# Interface mutations in a minibinder against a globin

The target is a globin from a Planctomycetota bacterium.

Target sequence: MTQTDAPSLWERFGGDPVFAPLLADFYARVAASPIRPLFPEDFAETLQKQFAFQSEFWGGPARYSPWRGHPRLRARHLPFTIGMPEATAWLACMEAAVAASAMSEAMRPMFLERMRAIAMAMINQPVGDPPRDT

Starting binder sequence: VTREELEEIKEYFREIRDIRQTENNVYFRYEYDGEEYEWFRIRKTPGFTVDILYQAFFFYSFLK

Predicted complex (target, then binder):
Amino acid sequence: MTQTDAPSLWERFGGDPVFAPLLADFYARVAASPIRPLFPEDFAETLQKQFAFQSEFWGGPARYSPWRGHPRLRARHLPFTIGMPEATAWLACMEAAVAASAMSEAMRPMFLERMRAIAMAMINQPVGDPPRDT
Amino acid sequence: VTREELEEIKEYFREIRDIRQTENNVYFRYEYDGEEYEWFRIRKTPGFTVDILYQAFFFYSFLK
């Protein structure tokens, strides 16, 4: 019996039954894509972290807590320079996985709009000393 | 994005040593063992929120 607001976006997107196979399909597509070299050899932990993070991010169960503050030694060479080609390939993998998923047609546009915004935000560029906060 | 939100991101992703922003950009760097520290820039797209920034940093946490 819920007392609060409407169901979370996690639930509206379809929850665990939708996201688990969607993310597995996504990483299978990544493995066959030009962005494969950006990722570790074994996707098992990557998939678990992604599922946990997206669950928490969309207001579902808070599953990402074990990974918060992950040891720095694990990712010493980040970030890579990510340009438009990498972001576009990432987004294409996500779009295809959503199209093959059980996510309702009504919710796909909202989810994909957010995925597009994320893909654009991943684009980065090395710079010298930045300006002060203004 | 507020300064408080940027500080929360640093607590959430401990590999981020420093983060700053201007009207149109976010700047961040990771701690390196070597002698050089690189700053990176993310451009703020229209509708940019701290949630989008969390997702970008999360994506970076997977990279080799």

All structures and outcomes below are computed, with each design assessed at its predicted interface; none is measured.

## The first strand and the region around helix 2

Mutant 1 changes R to T at position 17, in the binder's first strand. Versus the starting design, which is the initial template, it is predicted to bind about equally well. Neither residue keeps a stable contact with the target, and the template stands.

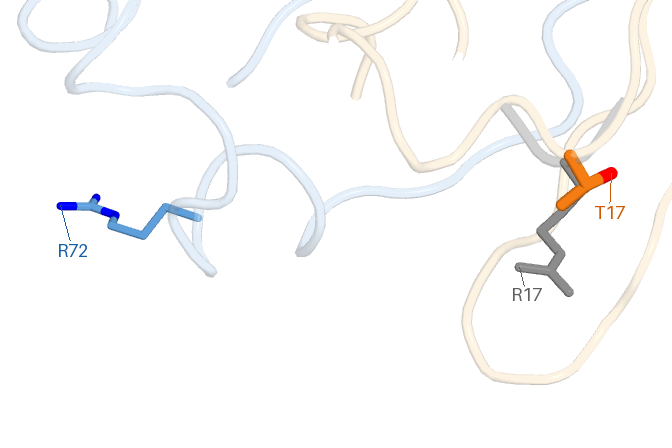
R to T at position 17 with target R72, showing the old side chain in gray, the new in orange and the target in blue. Dashes in these pictures mark polar contacts in a single prediction; the text goes by what most predictions agree on, which may be fewer bonds.

Mutant 2, F to M at position 59 in helix 2, is a predicted improvement on the template. Both residues rest against target W90 and M122, but methionine trades target F39 and I82 for Q50. Binder L63 picks up target F39, and binder W39 gains packing on target V127. A flexible hydrophobic chain may fit here more easily than a rigid ring. This mutant becomes the template.

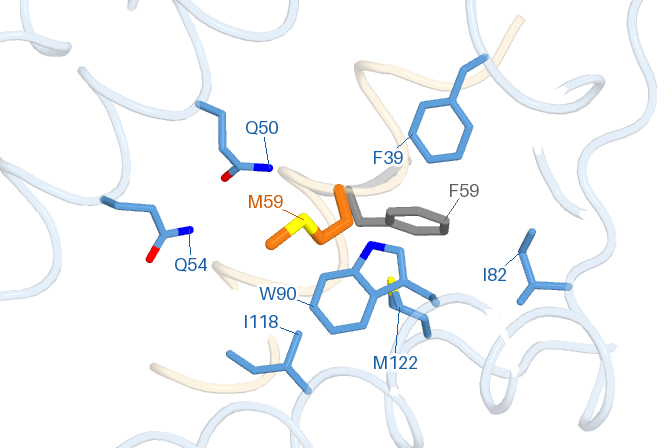
F to M at position 59, with target F39, Q50, I82, W90 and M122.

Mutant 3, T to D at loop position 49, leaves the modelled interaction essentially alone. Threonine has no lasting target contact, whereas aspartate forms a salt bridge with target R114. The cost of desolvating the charges may cancel their attraction. The mutation is not kept.

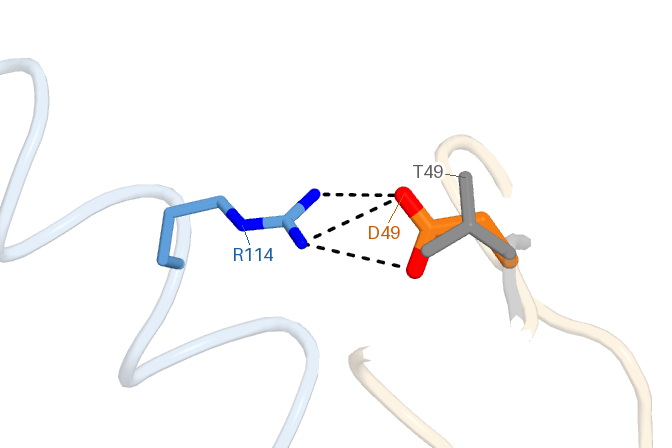
T to D at position 49, with target R114.

Mutant 4 sets Y to F at position 60 against the template, and the predicted advantage goes to the template. This helix 2 tyrosine hydrogen-bonds to target N124 and the backbone of target M122. Phenylalanine still touches M122, meets target I82 and bonds through its backbone to target R72, but loses both original hydrogen bonds. The hydroxyl appears to matter, and tyrosine stays.

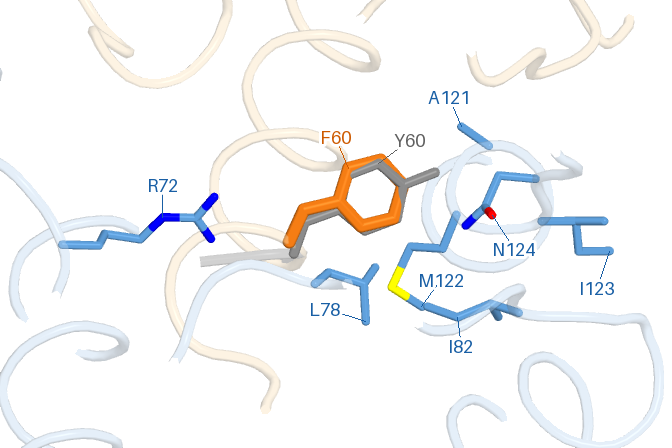
Y to F at position 60, with target R72, I82, M122 and N124.

## The second strand, helix 2 and the loops

Mutant 5 introduces Y to H at position 27, Y to S at position 54 and Q to L at position 55, which together are expected to lower binding sharply. In strand 2, binder Y27 lies against target V127, P130 and P131, while histidine only grazes P131. In helix 2, neither residue at position 54 holds a target contact. Leucine at 55 keeps glutamine's packing on target F53, F57 and I118 but loses its hydrogen bond to target Q54. The decline cannot be assigned to one mutation, and none is kept.

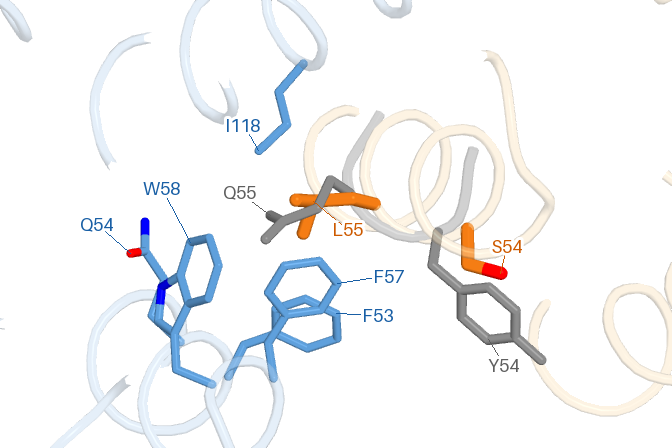
Q to L at position 55 and Y to S at position 54, with target F53, Q54, F57 and I118.

Mutant 6, Y to V at position 27 alone, is predicted to disfavor complex formation. Valine loses target V127 and only brushes target P130 and P131, while binder R20 and Q21 lose hydrogen bonds to target P130 and D133, respectively. The broad ring, well suited to stacking on proline, probably steadies the target's C-terminal tail. Tyrosine is retained.

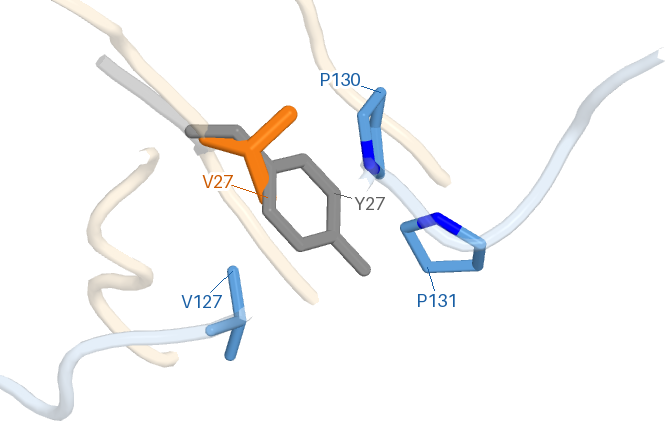
Y to V at position 27, with target V127, P130 and P131.

Mutant 7 carries Y to F at position 54 and, versus the template, is modelled as a comparable binder. Unlike the template's tyrosine, phenylalanine settles against target F53. Binder Q55 switches its hydrogen bond from target Q54 to R114, and binder F58 and M59 lose target Q50 and W90, respectively. These shifts may balance, and the template is unchanged.

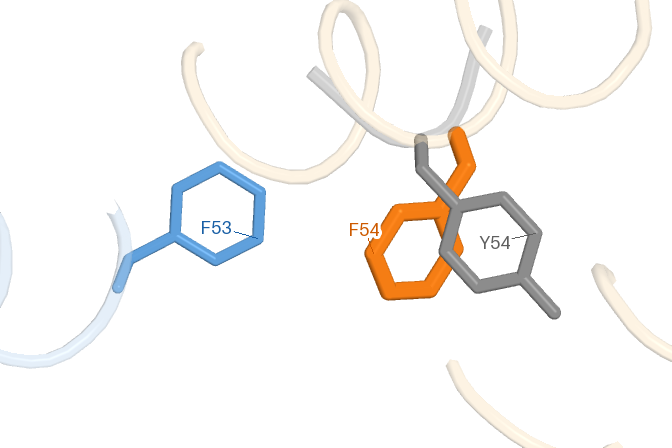
Y to F at position 54, with target F53.

Mutant 8, E to Q at loop position 23, shows no appreciable change from the template in computed binding. Either residue only skims target T134, suggesting that this charge matters little. The mutation is set aside.

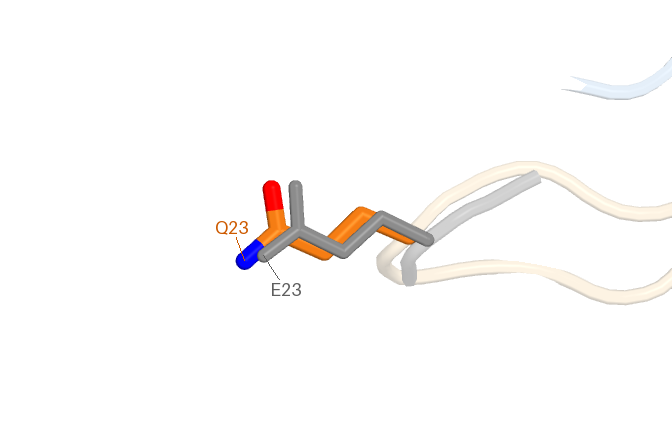
E to Q at position 23, with no target residue near enough to draw.

Mutant 9, Q to A at position 55, strengthens the predicted interaction with the target. Alanine gives up the hydrogen bond to target Q54 yet still contacts target F53, F57 and I118. Along the same helix, binder I52 gains target I118, and binder M59 and F62 gain target F53, although binder F58 loses target Q50 and binder F62 loses target T46. A small side chain may let the helix seat more snugly on this hydrophobic surface. This mutant becomes the template.

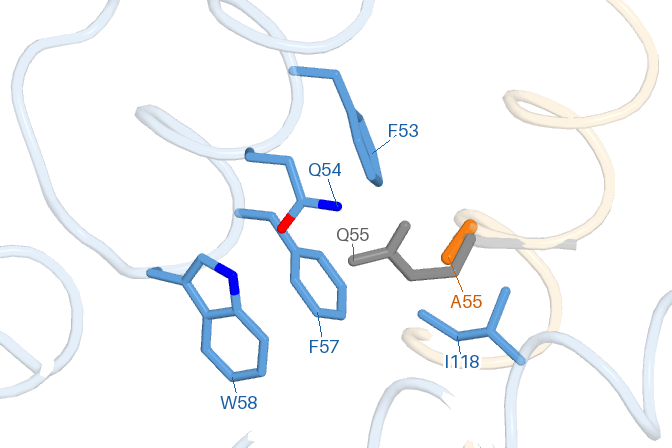
Q to A at position 55, with target F53, Q54, F57 and I118.

Mutant 10, Y to K at loop position 37, roughly ties with the template in predicted binding. Neither side chain engages the target consistently, which may explain why such different chemistry is tolerated. Tyrosine remains.

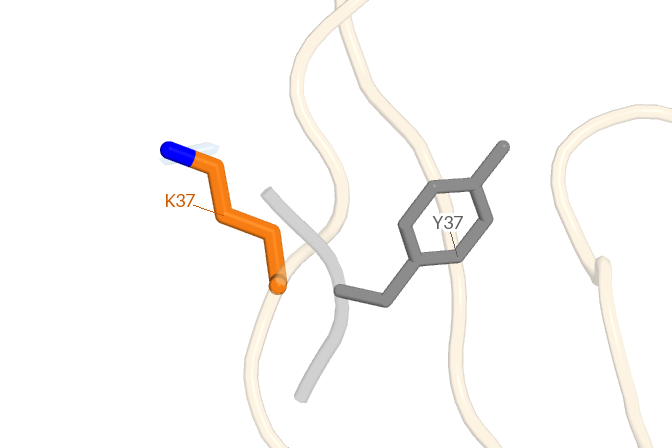
Y to K at position 37, with no target residue within drawing range.

## Helix 1 and its following loop

In mutant 11, introducing R to P at position 14 is expected to lower binding. This loop arginine makes only glancing contact with target P71, and proline keeps no target contact. Farther away, binder D51 loses target F57. The local contacts explain little, though proline's restricted backbone may distort the loop. The mutation is dropped.

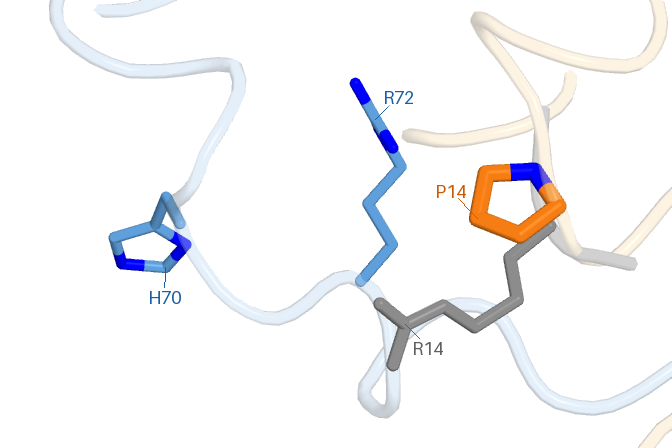
R to P at position 14, with target H70 and R72.

Mutant 12, Y to E at position 12 in helix 1, disfavors complex formation in the model. Tyrosine leans on target P71 and hydrogen-bonds through its backbone to target H70. Glutamate replaces both contacts with packing and a salt bridge at target R68. The ion pair apparently does not make up for releasing the target loop, and the template stands.

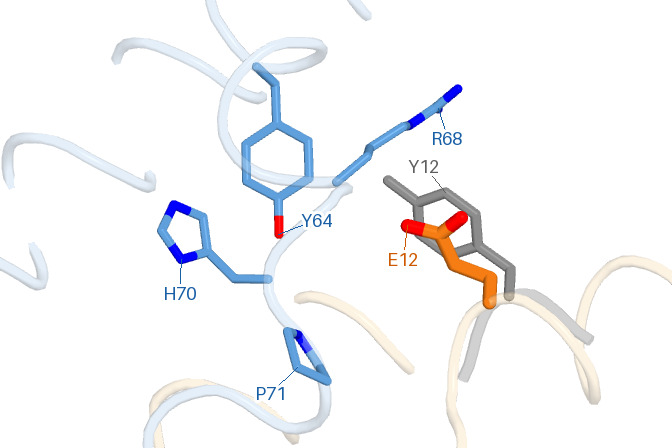
Y to E at position 12, with target Y64, R68, H70 and P71.

## The interface rim and hydrophobic center

Mutant 13 changes K to R at position 64, the binder's C terminus, and is predicted to bind about as well as the template. Both residues pair with the backbone of target L38 and touch target F39. Arginine adds hydrogen bonds to the backbones of target P37 and F39 and exchanges target P40 for H77. It also approaches the like-charged target R36, which may offset any gain. Lysine stays.

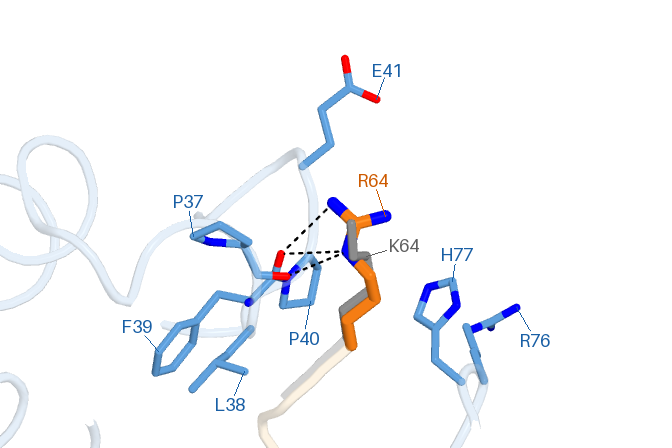
K to R at position 64, with target P37, L38, F39, P40 and H77.

Mutant 14 combines Y to F at position 32, I to V at position 52 and F to M at position 58, giving a computed improvement on the template. Loop residue 32 shifts from target H77 to R76. In helix 2, valine preserves isoleucine's contacts with target A117 and I118, while methionine keeps target F53 and Y64 and adds P71. Binder F62 also gains target Y64. Better overall packing is plausible, but no mutation is isolated as the cause. All three enter the template.

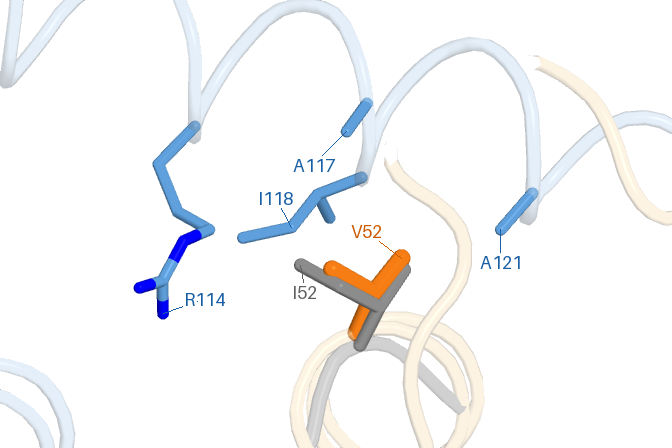
I to V at position 52, with target R114, A117, I118 and A121.

Mutant 15, Q to N at position 21 in strand 1, leaves the predicted interaction much as it is. Both residues hydrogen-bond to target D133 and T134 through their own backbone, so side-chain length probably matters little. The mutation is not carried forward.

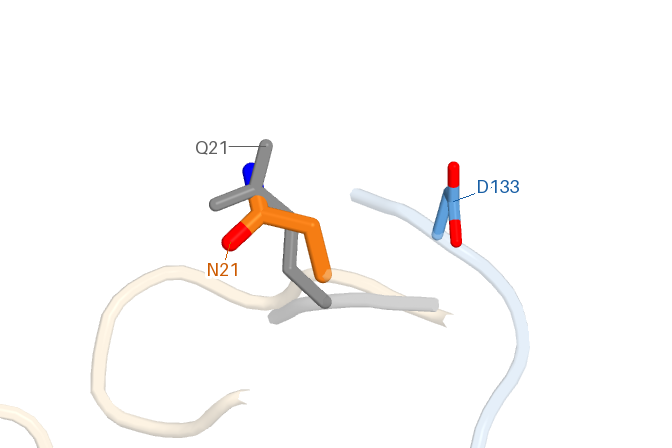
Q to N at position 21, with target D133.

Mutant 16 sets F to Y at position 32, A to Q at position 55 and M to F at position 59 against the template, and the template holds a large predicted advantage. Tyrosine and glutamine add hydrogen bonds to the backbone of target A75 and to target Q54, respectively. However, binder positions 54, 59 and 62 all lose target F53, and binder A56 loses target M122. The result agrees with the single mutations at 55 and 59, both reversed here, although each mutation's share is unresolved. The template is retained.

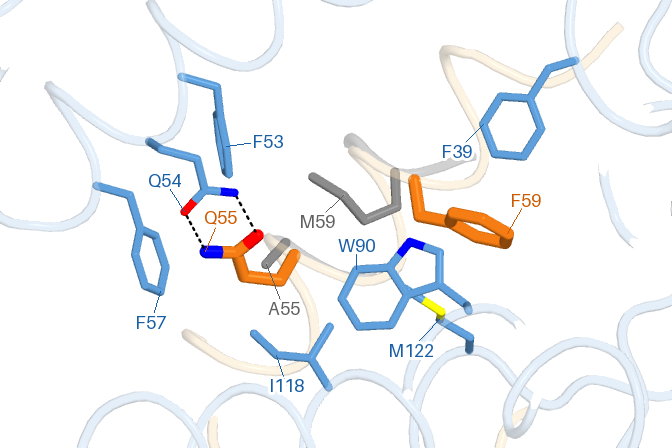
M to F at position 59 and A to Q at position 55, with target F53, Q54, F57, W90 and M122.

## The whole interface

The best design is mutant 14, which differs from the start by binder F32, V52, A55, M58 and M59. It is predicted to bind far better than the start, and its interface is modelled with confidence.

Final binder sequence: VTREELEEIKEYFREIRDIRQTENNVYFRYEFDGEEYEWFRIRKTPGFTVDVLYAAFMMYSFLK

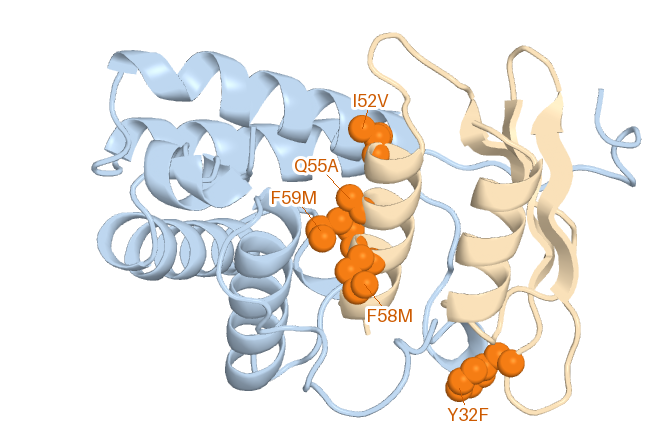
The final complex, with the target pale blue, the binder pale orange and side chains that differ from the start as orange spheres.

The predictions favor a closely fitting hydrophobic face on binder helix 2, laid against target F53, F57, W90, I118 and M122. Small alanine is preferred to glutamine at position 55, and flexible methionine to phenylalanine at 59. Binder F32, V52 and M58 are supported only as a group.

Around this center, they favor tyrosine at three binder positions: 60 for its hydrogen bonds to target M122 and N124, 27 for its ring against target P130 and P131, and 12 for its packing on target P71. Binder Q21, W39 and R41 hold the target's tail through backbone hydrogen bonds, and binder K64 does likewise at target L38.

The predictions argue against removing the hydroxyl at binder position 60, shrinking the side chain at 27, or placing glutamate at 12 or proline at 14. Added polar contacts at 49 and 64 bring no clear predicted gain, so fit on the hydrophobic surface appears to offer more than extra bonds at the rim.